# Tuning an antibody against the helices of a ferredoxin

The surface this antibody covers is mostly helical. One helix offers a tyrosine amid lysines and an arginine, another is rich in glutamate, and a nearby loop adds a further glutamate and a phenylalanine. The target is a ferredoxin from the Terrabacteria group, possibly just one domain of it.

Target sequence: MQKKAKSRGIAVNGQGGYERHILLCTGLRQSGDTCCPAEEGAKTWKYLGKRLKQLTQDGHNIYRTEVECLMFCRGGPLAVVYPEGTWYCHVTAEVCERIIQEHLLEGKPVEEFMFARNPFLKDL

Starting antibody Fv: VH: QVQLVQSEAEVKKPGSSVKVSCKASGGTSDIYYISWVRQAPGQGLEWMGGIFPDVDSANYAQKFQGRVTITADKSTSTAYMELSSLRSEDTAVYYCARTDIGYSKYAISGMAYWGQGTLVTVSS VL: DIQMTQSPSSLSASVGDRVTITCRASQSVNNYLNWYQQKPGKAPKLLIYAASNLQSGVPSRFSGSGSGTDFTLTISSLQPEDFATYYCQQSKLLPWTFGQGTKVEIK

The two are predicted to dock like this:
């Protein structure tokens, strides 16, 4: 288990680990409600994957996860970035690129598309 | 190195549509954005919209929403802009322009490559 | 939309003069500010990107400065080929928007 975790960039015994983690909502509820537009979310997911692959080759360890629903069915495509717990709305490919450059690489949330913060840990 | 070649000038009647093409050749970046920018005679530059061709993700200025459609054909490296319901004030030179997205987060380039422009004249 | 206001609208200068053009954004665009040169009948040419970075192939007499809302393009020693109209453009938020342009005339 630990050997596989390390090969995926997960921290093992305090060594390594990903710098940030973006969760992107790409799913549409079966009802077709005004949740995330699945077509736009799928395009953003593909864009994010290509960019993170390039950044991994440049030495960055940033993880992404596709989710079907973040249980917040408004303003999609939605994304959440950890460790800051920053929630983003209207995450098109263009917005995604700003999130990559400012937040994923520099730690600076993109305030224009941020609507909430919910970090799990608090620093003093 | 990157060349953008646009379709030839067109004369159109009010109420019709025009579709301008922009064929790219050369280039070293895998990810780029194609913008459409117009310039009426004696006037400044106006961004209309753009597209990430690789993921088929288009954006539009609200002023043109509903009248403009931007598409791309990856197999021919060609982007298209179609403007419908033409009026005399749509008489302009229409440019395509390319922005490369670099491997490094610091490689934010403006619109570095421009097509030669396509004059669209709308007259009765 | 972010409005970009250039100043002056036009200017006249002699070869060798130092020329300064300013651009003000209606809200912060951080460093997402580009400068273009356009000669009559030609497509725009990128000069400066990200407020202060000189595009490849652009002469070193061109420089850009500023951040946030106030930006400046400087031509340290004006040359005859610098007769053109100059545009600033923000790329922070869609729609991307241009200033009205500044026409530089050589005396």
């Amino acid at each position: 288990m630990q050997k596989k975790a390390k090969s995926r960039g997960i921290a093992v015994n305090g060594q390594g680990g990903y710098e940030r983690h973006i969760l992107l909502c790409t799913g549409l509820r079966q009802s077709g409600d005004t949740c995330c537009p699945a077509e736009e979310g799928a395009k953003t997911w593909k864009y994010l994957g290509k960019r993170l692959k390039q950044l991994t080759q440049d030495g960055h360890n940033i993880y992404r996860t596709e989710v079907e629903c973040l249980m917040f069915c408004r303003g999609g495509p939605l994304a959440v970035v950890y460790p800051e717990g920053t929630w983003y709305c209207h995450v098109t490919a263009e917005v995604c690129e700003r999130i990559i450059q400012e937040h994923l690489l520099e730690g600076k949330p993109v305030e224009e598309f941020m609507f909430a913060r919910n970090p799990f840990l608090k620093d003093l | 190195q990157v060349q953008l070649v646009q379709s030839e000038a067109e004369v159109k009647k009010p109420g019709s549509s025009v579709k301008v093409s922009c064929k790219a050749s050369g280039g070293t970046s895998d990810i780029y954005y194609i913008s459409w920018v117009r310039q009426a005679p004696g006037q400044g530059l106006e961004w209309m919209g753009g597209i990430f061709p690789d993921v088929d993700s288009a954006n539009y200025a609200q002023k043109f929403q509903g009248r403009v459609t931007i598409t791309a054909d990856k197999s021919t490296s060609t982007a298209y802009m179609e403007l419908s319901s033409l009026r005399s004030e749509d008489t302009a030179v229409y440019y395509c322009a390319r922005t490369d997205i670099g491997y490094s987060k610091y490689a934010i380039s403006g619109m570095a490559y421009w097509g030669q422009g396509t004059l669209v004249t709308v007259s009765s | 939309d972010i409005q970009m206001t250039q100043s002056p609208s036009s200017l006249s200068a002699s070869v060798g003069d130092r020329v300064t053009i300013t651009c003000r954004a209606s809200q912060s665009v951080n460093n997402y500010l580009n400068w273009y040169q356009q000669k009559p009948g030609k497509a725009p040419k990128l000069l400066i990107y990200a407020a202060s970075n000189l595009q490849s192939g652009v002469p070193s007499r061109f420089s850009g400065s500023g951040s946030g809302t106030d930006f400046t393009l400087t031509i340290s020693s004006l040359q005859p080929e610098d007769f053109a109209t100059y545009y600033c453009q923000q790329s922070k938020l869609l729609p991307w928007t241009f200033g009205q342009g500044t026409k530089v005339e050589i005396k």

Every structure here, and every effect on binding, comes from computer prediction rather than experiment. Heavy- and light-chain residues carry the prefixes H: and L:, while target residues have none, and numbering runs sequentially along each chain. Each candidate is built on the running best and compared with it.

## H:N59V/H:I108N/L:K92T/L:L94F

In the starting design, H:Asn59 grazes Thr92 and Glu94, H:Ile108 rests on Gln101, and L:Leu94 meets Glu94. L:Lys92 forms a salt bridge with Glu112 and a backbone hydrogen bond to Arg98.

The candidate is a much poorer predicted binder, with no reliable docked structure. Threonine cannot keep the salt bridge, though any of the substitutions could be responsible.

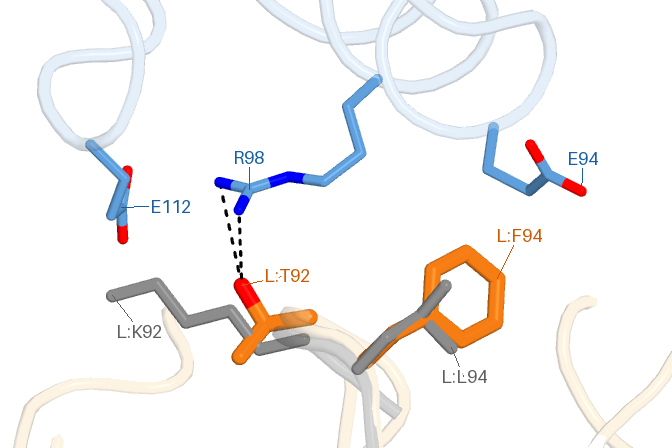
L:K92T/L:L94F near Glu94, Arg98 and Glu112, with old side chains gray, new ones orange and target residues blue. Dashes in these pictures mark polar contacts in a single prediction; the text counts only contacts that most of the models share.

## H:F52L/H:D56G/H:G102D/L:L94K

H:Phe52 lies against Tyr47, Ala93 and Glu94, touching both helices. H:Asp56 and H:Gly102 make backbone hydrogen bonds to Lys43 and Arg51 respectively, and L:Leu94 contacts Glu94.

Predicted binding is far poorer, and the antibody finds no convincing position. Losing the aromatic ring may matter, as may changing backbone flexibility by moving glycines in and out.

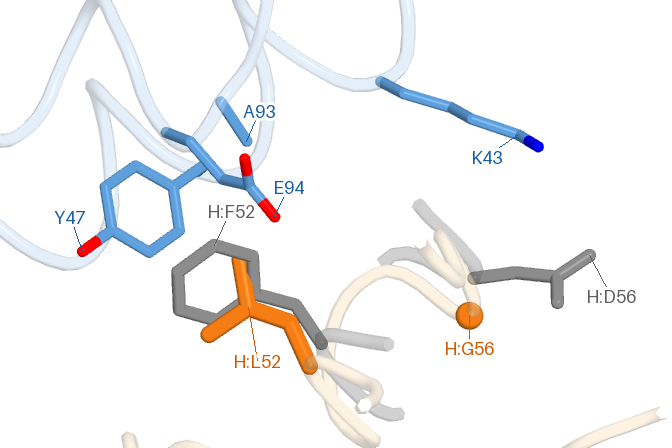
H:F52L/H:D56G with Lys43, Tyr47, Ala93 and Glu94.

## H:I31T/H:D54Q/H:K105V/H:I108N

H:Ile31 nestles among Tyr47, Lys50, Arg51 and Gln54. Salt bridges join H:Asp54 to Lys50 and H:Lys105 to Glu106, while H:Ile108 touches Gln101.

The result is a far poorer predicted binder whose placement is uncertain. Neutralizing those charges while making both isoleucines polar probably removes too much at once.

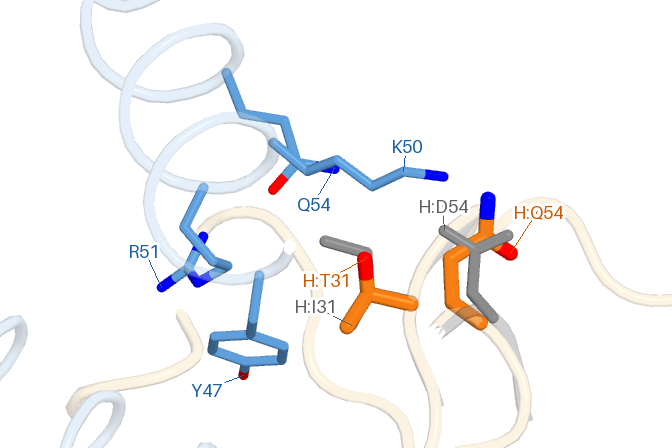
H:I31T/H:D54Q laid onto the earlier pose, beside Tyr47, Lys50, Arg51 and Gln54.

## H:D30S/H:F52M/H:K105Q/L:K92W

H:Asp30 only brushes Gln54, whereas H:Phe52 sits against Tyr47, Ala93 and Glu94. H:Lys105 pairs with Glu106, and L:Lys92 with Glu112.

This combination makes a much poorer predicted binder, without a trustworthy complex to inspect. Neither glutamate retains its lysine partner, and flexible methionine may be a weak stand-in for a flat ring.

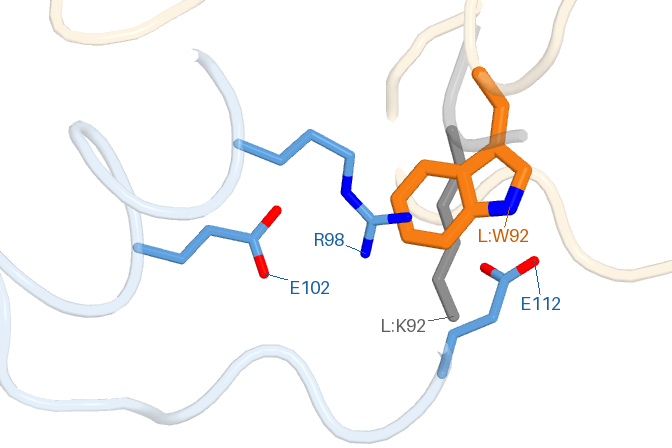
L:K92W with Arg98, Glu102 and Glu112.

## H:F52Y/H:D54K/H:V55Y/H:I101F

In CDR-H2, H:Phe52 and H:Val55 both touch Tyr47, and H:Asp54 pairs with Lys50. From CDR-H3, H:Ile101 reaches Arg51 and Glu97.

The candidate is a far poorer predicted binder and fails to dock convincingly. A lysine facing Lys50 would turn attraction into repulsion, and the larger aromatics may crowd the helix.

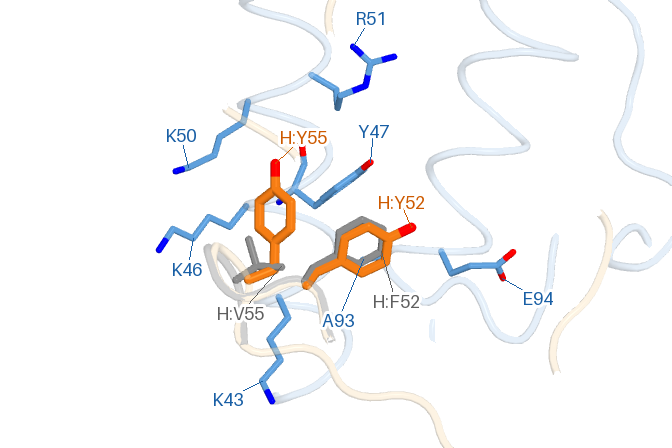
H:V55Y/H:F52Y laid onto the earlier pose, near Lys46, Tyr47, Ala93 and Glu94.

## H:I31L/H:Y106H/L:Y32H/L:L93W

H:Ile31 contacts the patch around Tyr47, while H:Tyr106 has no lasting target contact. L:Tyr32 hydrogen-bonds to Glu102, and L:Leu93 leans on Glu112 and Phe113.

Predicted binding comes out much poorer, with no dependable arrangement. Histidine may be too short to reach Glu102, or tryptophan too bulky for the target's loop.

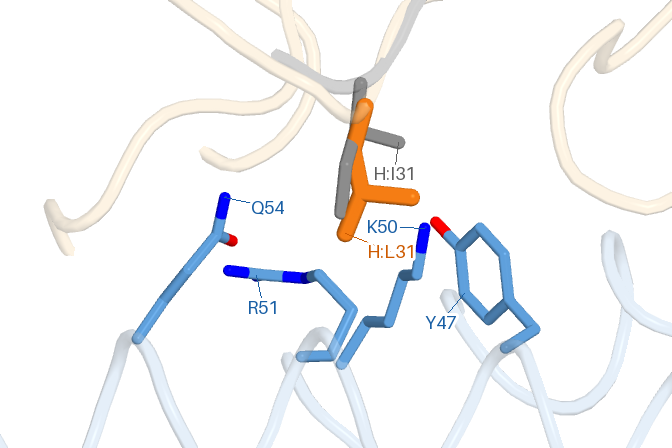
H:I31L among Tyr47, Lys50, Arg51 and Gln54.

## H:Y103H/H:I108R

Both substitutions fall in CDR-H3, where H:Tyr103 rests against Gln54 and H:Ile108 against Gln101.

This is a better predicted binder, and it replaces the starting design as the running best. H:His103 keeps the Gln54 contact and adds a hydrogen bond to Asp58, while H:Arg108 forms a salt bridge with Glu94. Each plausibly helps by giving an acidic group a partner, but their contributions cannot be separated.

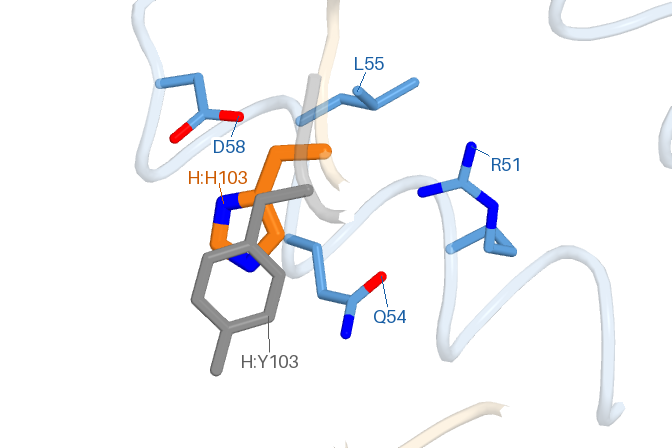
H:Y103H with Arg51, Gln54, Leu55 and Asp58.

## H:A58T/H:Y106G/L:L94V/L:W96Y

Neither H:Ala58 nor H:Tyr106 holds a steady target contact. L:Leu94 lies against Glu94, which L:Trp96 just skims.

The candidate is a better predicted binder, so all four substitutions carry forward. H:Gly106 now grazes Gln101, H:Thr58 stays clear of the target, and the light-chain replacements touch Glu94 much as before. The H:Arg108 salt bridge and the L:Lys92 backbone hydrogen bond actually disappear. The contacts do not explain the gain, although smaller side chains might let the loops settle more easily.

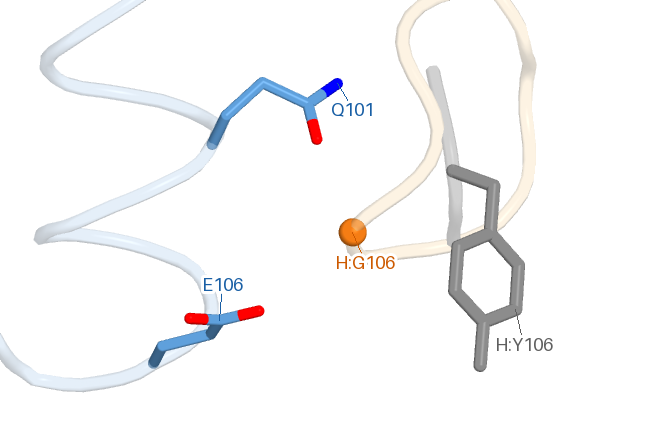
H:Y106G near Gln101 and Glu106.

## H:S57W/H:K105I/L:Y32R/L:V94K

In the running best, H:Ser57 lightly touches Glu40, Lys43 and Ala93, and H:Lys105 only skims Gln101. L:Tyr32 hydrogen-bonds to Glu102, and L:Val94 contacts Glu94.

Together these substitutions give a much poorer predicted binder with no credible placement. Tryptophan may not fit the serine's space, and whatever the new positive charges offer nearby glutamates is evidently not enough.

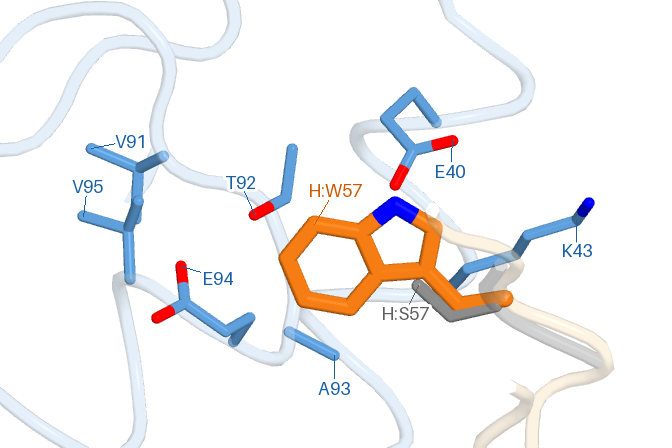
H:S57W laid onto the earlier pose, near Glu40, Lys43, Ala93 and Glu94.

## H:I31T/L:K92N

H:Ile31 sits against Tyr47, Lys50 and Arg51. L:Lys92 pairs with Glu112 but also lies close to the like-charged Arg98.

The pair yields a poorer predicted binder. H:Thr31 gains a hydrogen bond to Gln54 and loses the Lys50 contact, while L:Asn92 hydrogen-bonds to Arg98 and gives up the salt bridge. The new bonds apparently do not repay the lost packing and charge pairing.

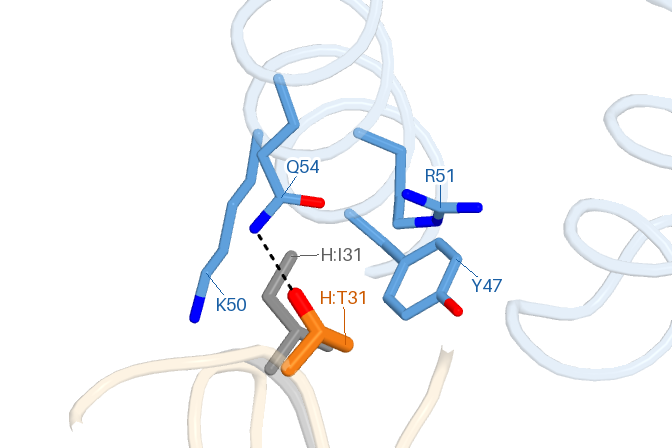
H:I31T with Tyr47, Lys50, Arg51 and Gln54.

## H:F52H/H:K105V

H:Phe52 spans Tyr47, Ala93 and Glu94, while H:Lys105 makes only glancing contact with Gln101.

The candidate is a far poorer predicted binder, and it docks differently. H:His52 moves to His90, Glu112 and Phe113, while H:Val105 takes over at Tyr47 and Ala93. This suggests that the patch attracts a hydrophobic side chain, and that phenylalanine helps set the antibody's orientation by supplying one.

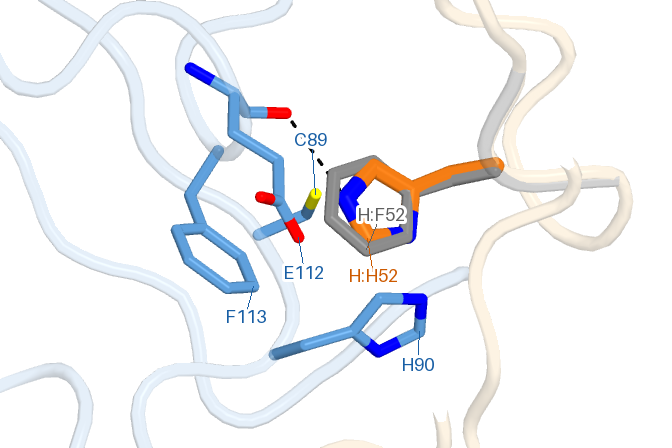
H:F52H near His90, Glu112 and Phe113, with the old binder laid onto the new pose.

## L:N30D/L:L93M

L:Asn30 brushes Arg98 and Glu102, and L:Leu93 lies against Glu112 and Phe113.

Predicted binding is essentially unchanged, and the running best stays. L:Met93 keeps the Phe113 contact but not the one with Glu112. L:Asp30 sits near the like-charged Glu102, while H:Lys74 no longer lies near Lys46. Either these changes are mild or they offset one another.

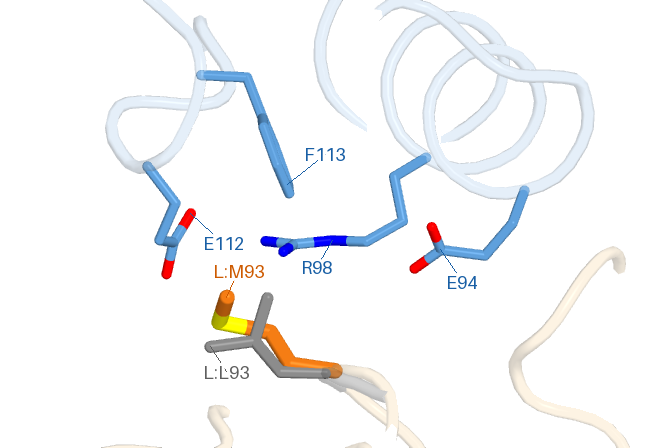
L:L93M with Arg98, Glu112 and Phe113.

## H:I101D/H:G102V/H:K105R/L:V94A

H:Ile101 rests on Arg51, and L:Val94 on Glu94. H:Gly102 grazes Arg51 and Gln101, and H:Lys105 also skims Gln101.

A poorer predicted binder results. H:Asp101 and H:Arg105 find no steady partners, and L:Ala94 scarcely reaches Glu94. H:Val102 takes up the Arg51 contact, and H:Tyr33 and H:Asn59 engage Glu94, but these gains seem not to offset the lost packing. Placing an aspartate near an arginine does not guarantee a salt bridge.

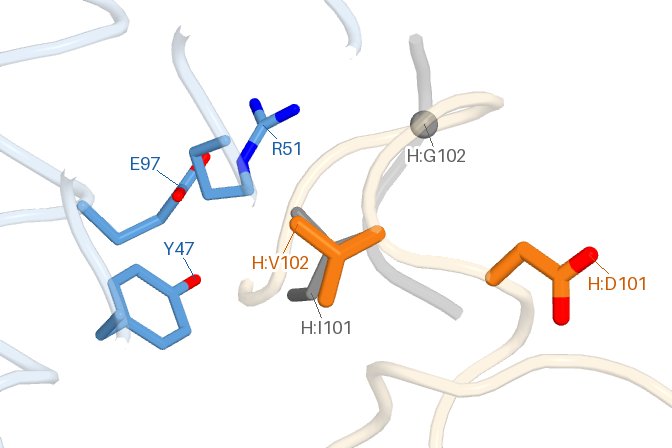
H:G102V/H:I101D beside Tyr47, Arg51 and Glu97.

## H:F52K/H:V55F/H:H103G/L:L93R

H:Phe52 and H:Val55 flank Tyr47, H:His103 touches Gln54 and Asp58, and L:Leu93 meets Glu112 and Phe113.

This set is a much poorer predicted binder. H:Lys52 does form a salt bridge with Glu94, and L:Arg93 with Glu112, but the existing bridges from H:Asp54 and L:Lys92 vanish. H:Phe55 now touches Lys50, and H:Gly103 trades its earlier contacts for a backbone hydrogen bond to Arg51. The new charge pairs seem a poor exchange, especially with the Ala93 and Phe113 contacts gone.

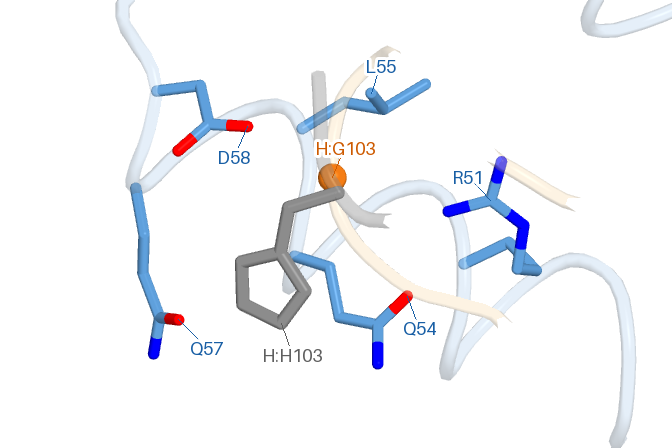
H:H103G with Arg51, Gln54 and Asp58.

## H:S57A/H:N59E

H:Ser57 lightly contacts Glu40, Lys43 and Ala93, while H:Asn59 just reaches Glu94.

The candidate is a poorer predicted binder. H:Glu59 gains a hydrogen bond to Thr92 but presses its negative charge against Glu94, and H:Ala57 no longer reaches Glu40. Repulsion is a likely cause, though the missing serine hydroxyl could contribute.

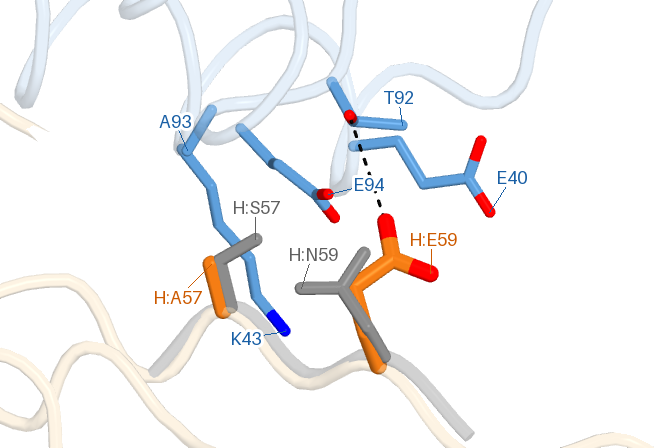
H:N59E/H:S57A near Glu40, Lys43, Thr92 and Glu94.

## The resulting design and what the target wants

The best design overall combines H:Y103H/H:I108R with H:A58T/H:Y106G/L:L94V/L:W96Y. It is a better predicted binder than the start, with a moderately confident modelled interface.

Final sequence: VH: QVQLVQSEAEVKKPGSSVKVSCKASGGTSDIYYISWVRQAPGQGLEWMGGIFPDVDSTNYAQKFQGRVTITADKSTSTAYMELSSLRSEDTAVYYCARTDIGHSKGARSGMAYWGQGTLVTVSS VL: DIQMTQSPSSLSASVGDRVTITCRASQSVNNYLNWYQQKPGKAPKLLIYAASNLQSGVPSRFSGSGSGTDFTLTISSLQPEDFATYYCQQSKLVPYTFGQGTKVEIK

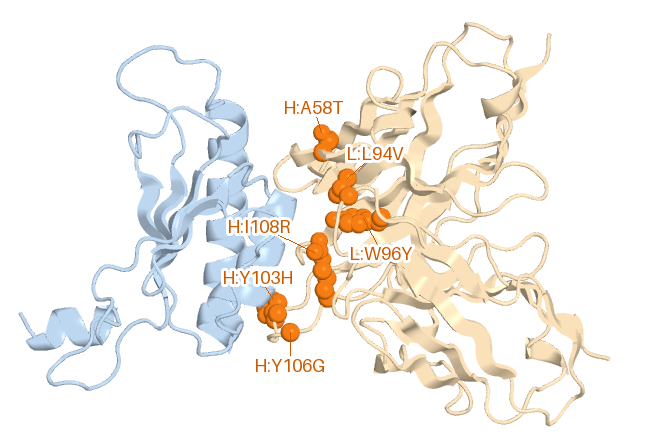
The final complex, with the target pale blue, the binder pale orange and side chains that differ from the start as orange spheres.

No substitution is tested alone, so these preferences are inferences. The predictions favor hydrophobic cover around Tyr47 and Arg51, supplied by H:Ile31, H:Phe52, H:Val55 and H:Ile101. Every candidate that replaces H:Phe52 is a much poorer predicted binder.

Around that core, they favor an acid at H:54 for Lys50, a lysine at L:92 for Glu112, and a tyrosine at L:32 for Glu102. Histidine at H:103 suits Gln54 and Asp58, and leucine or methionine at L:93 suits Phe113. Valine at L:94 and glycine at H:106 fit well enough, while arginine at H:108 is retained without its salt bridge.

The predictions argue against placing an acid against Glu94, crowding CDR-H2 with larger aromatics, or trading hydrophobic packing for extra polar contacts.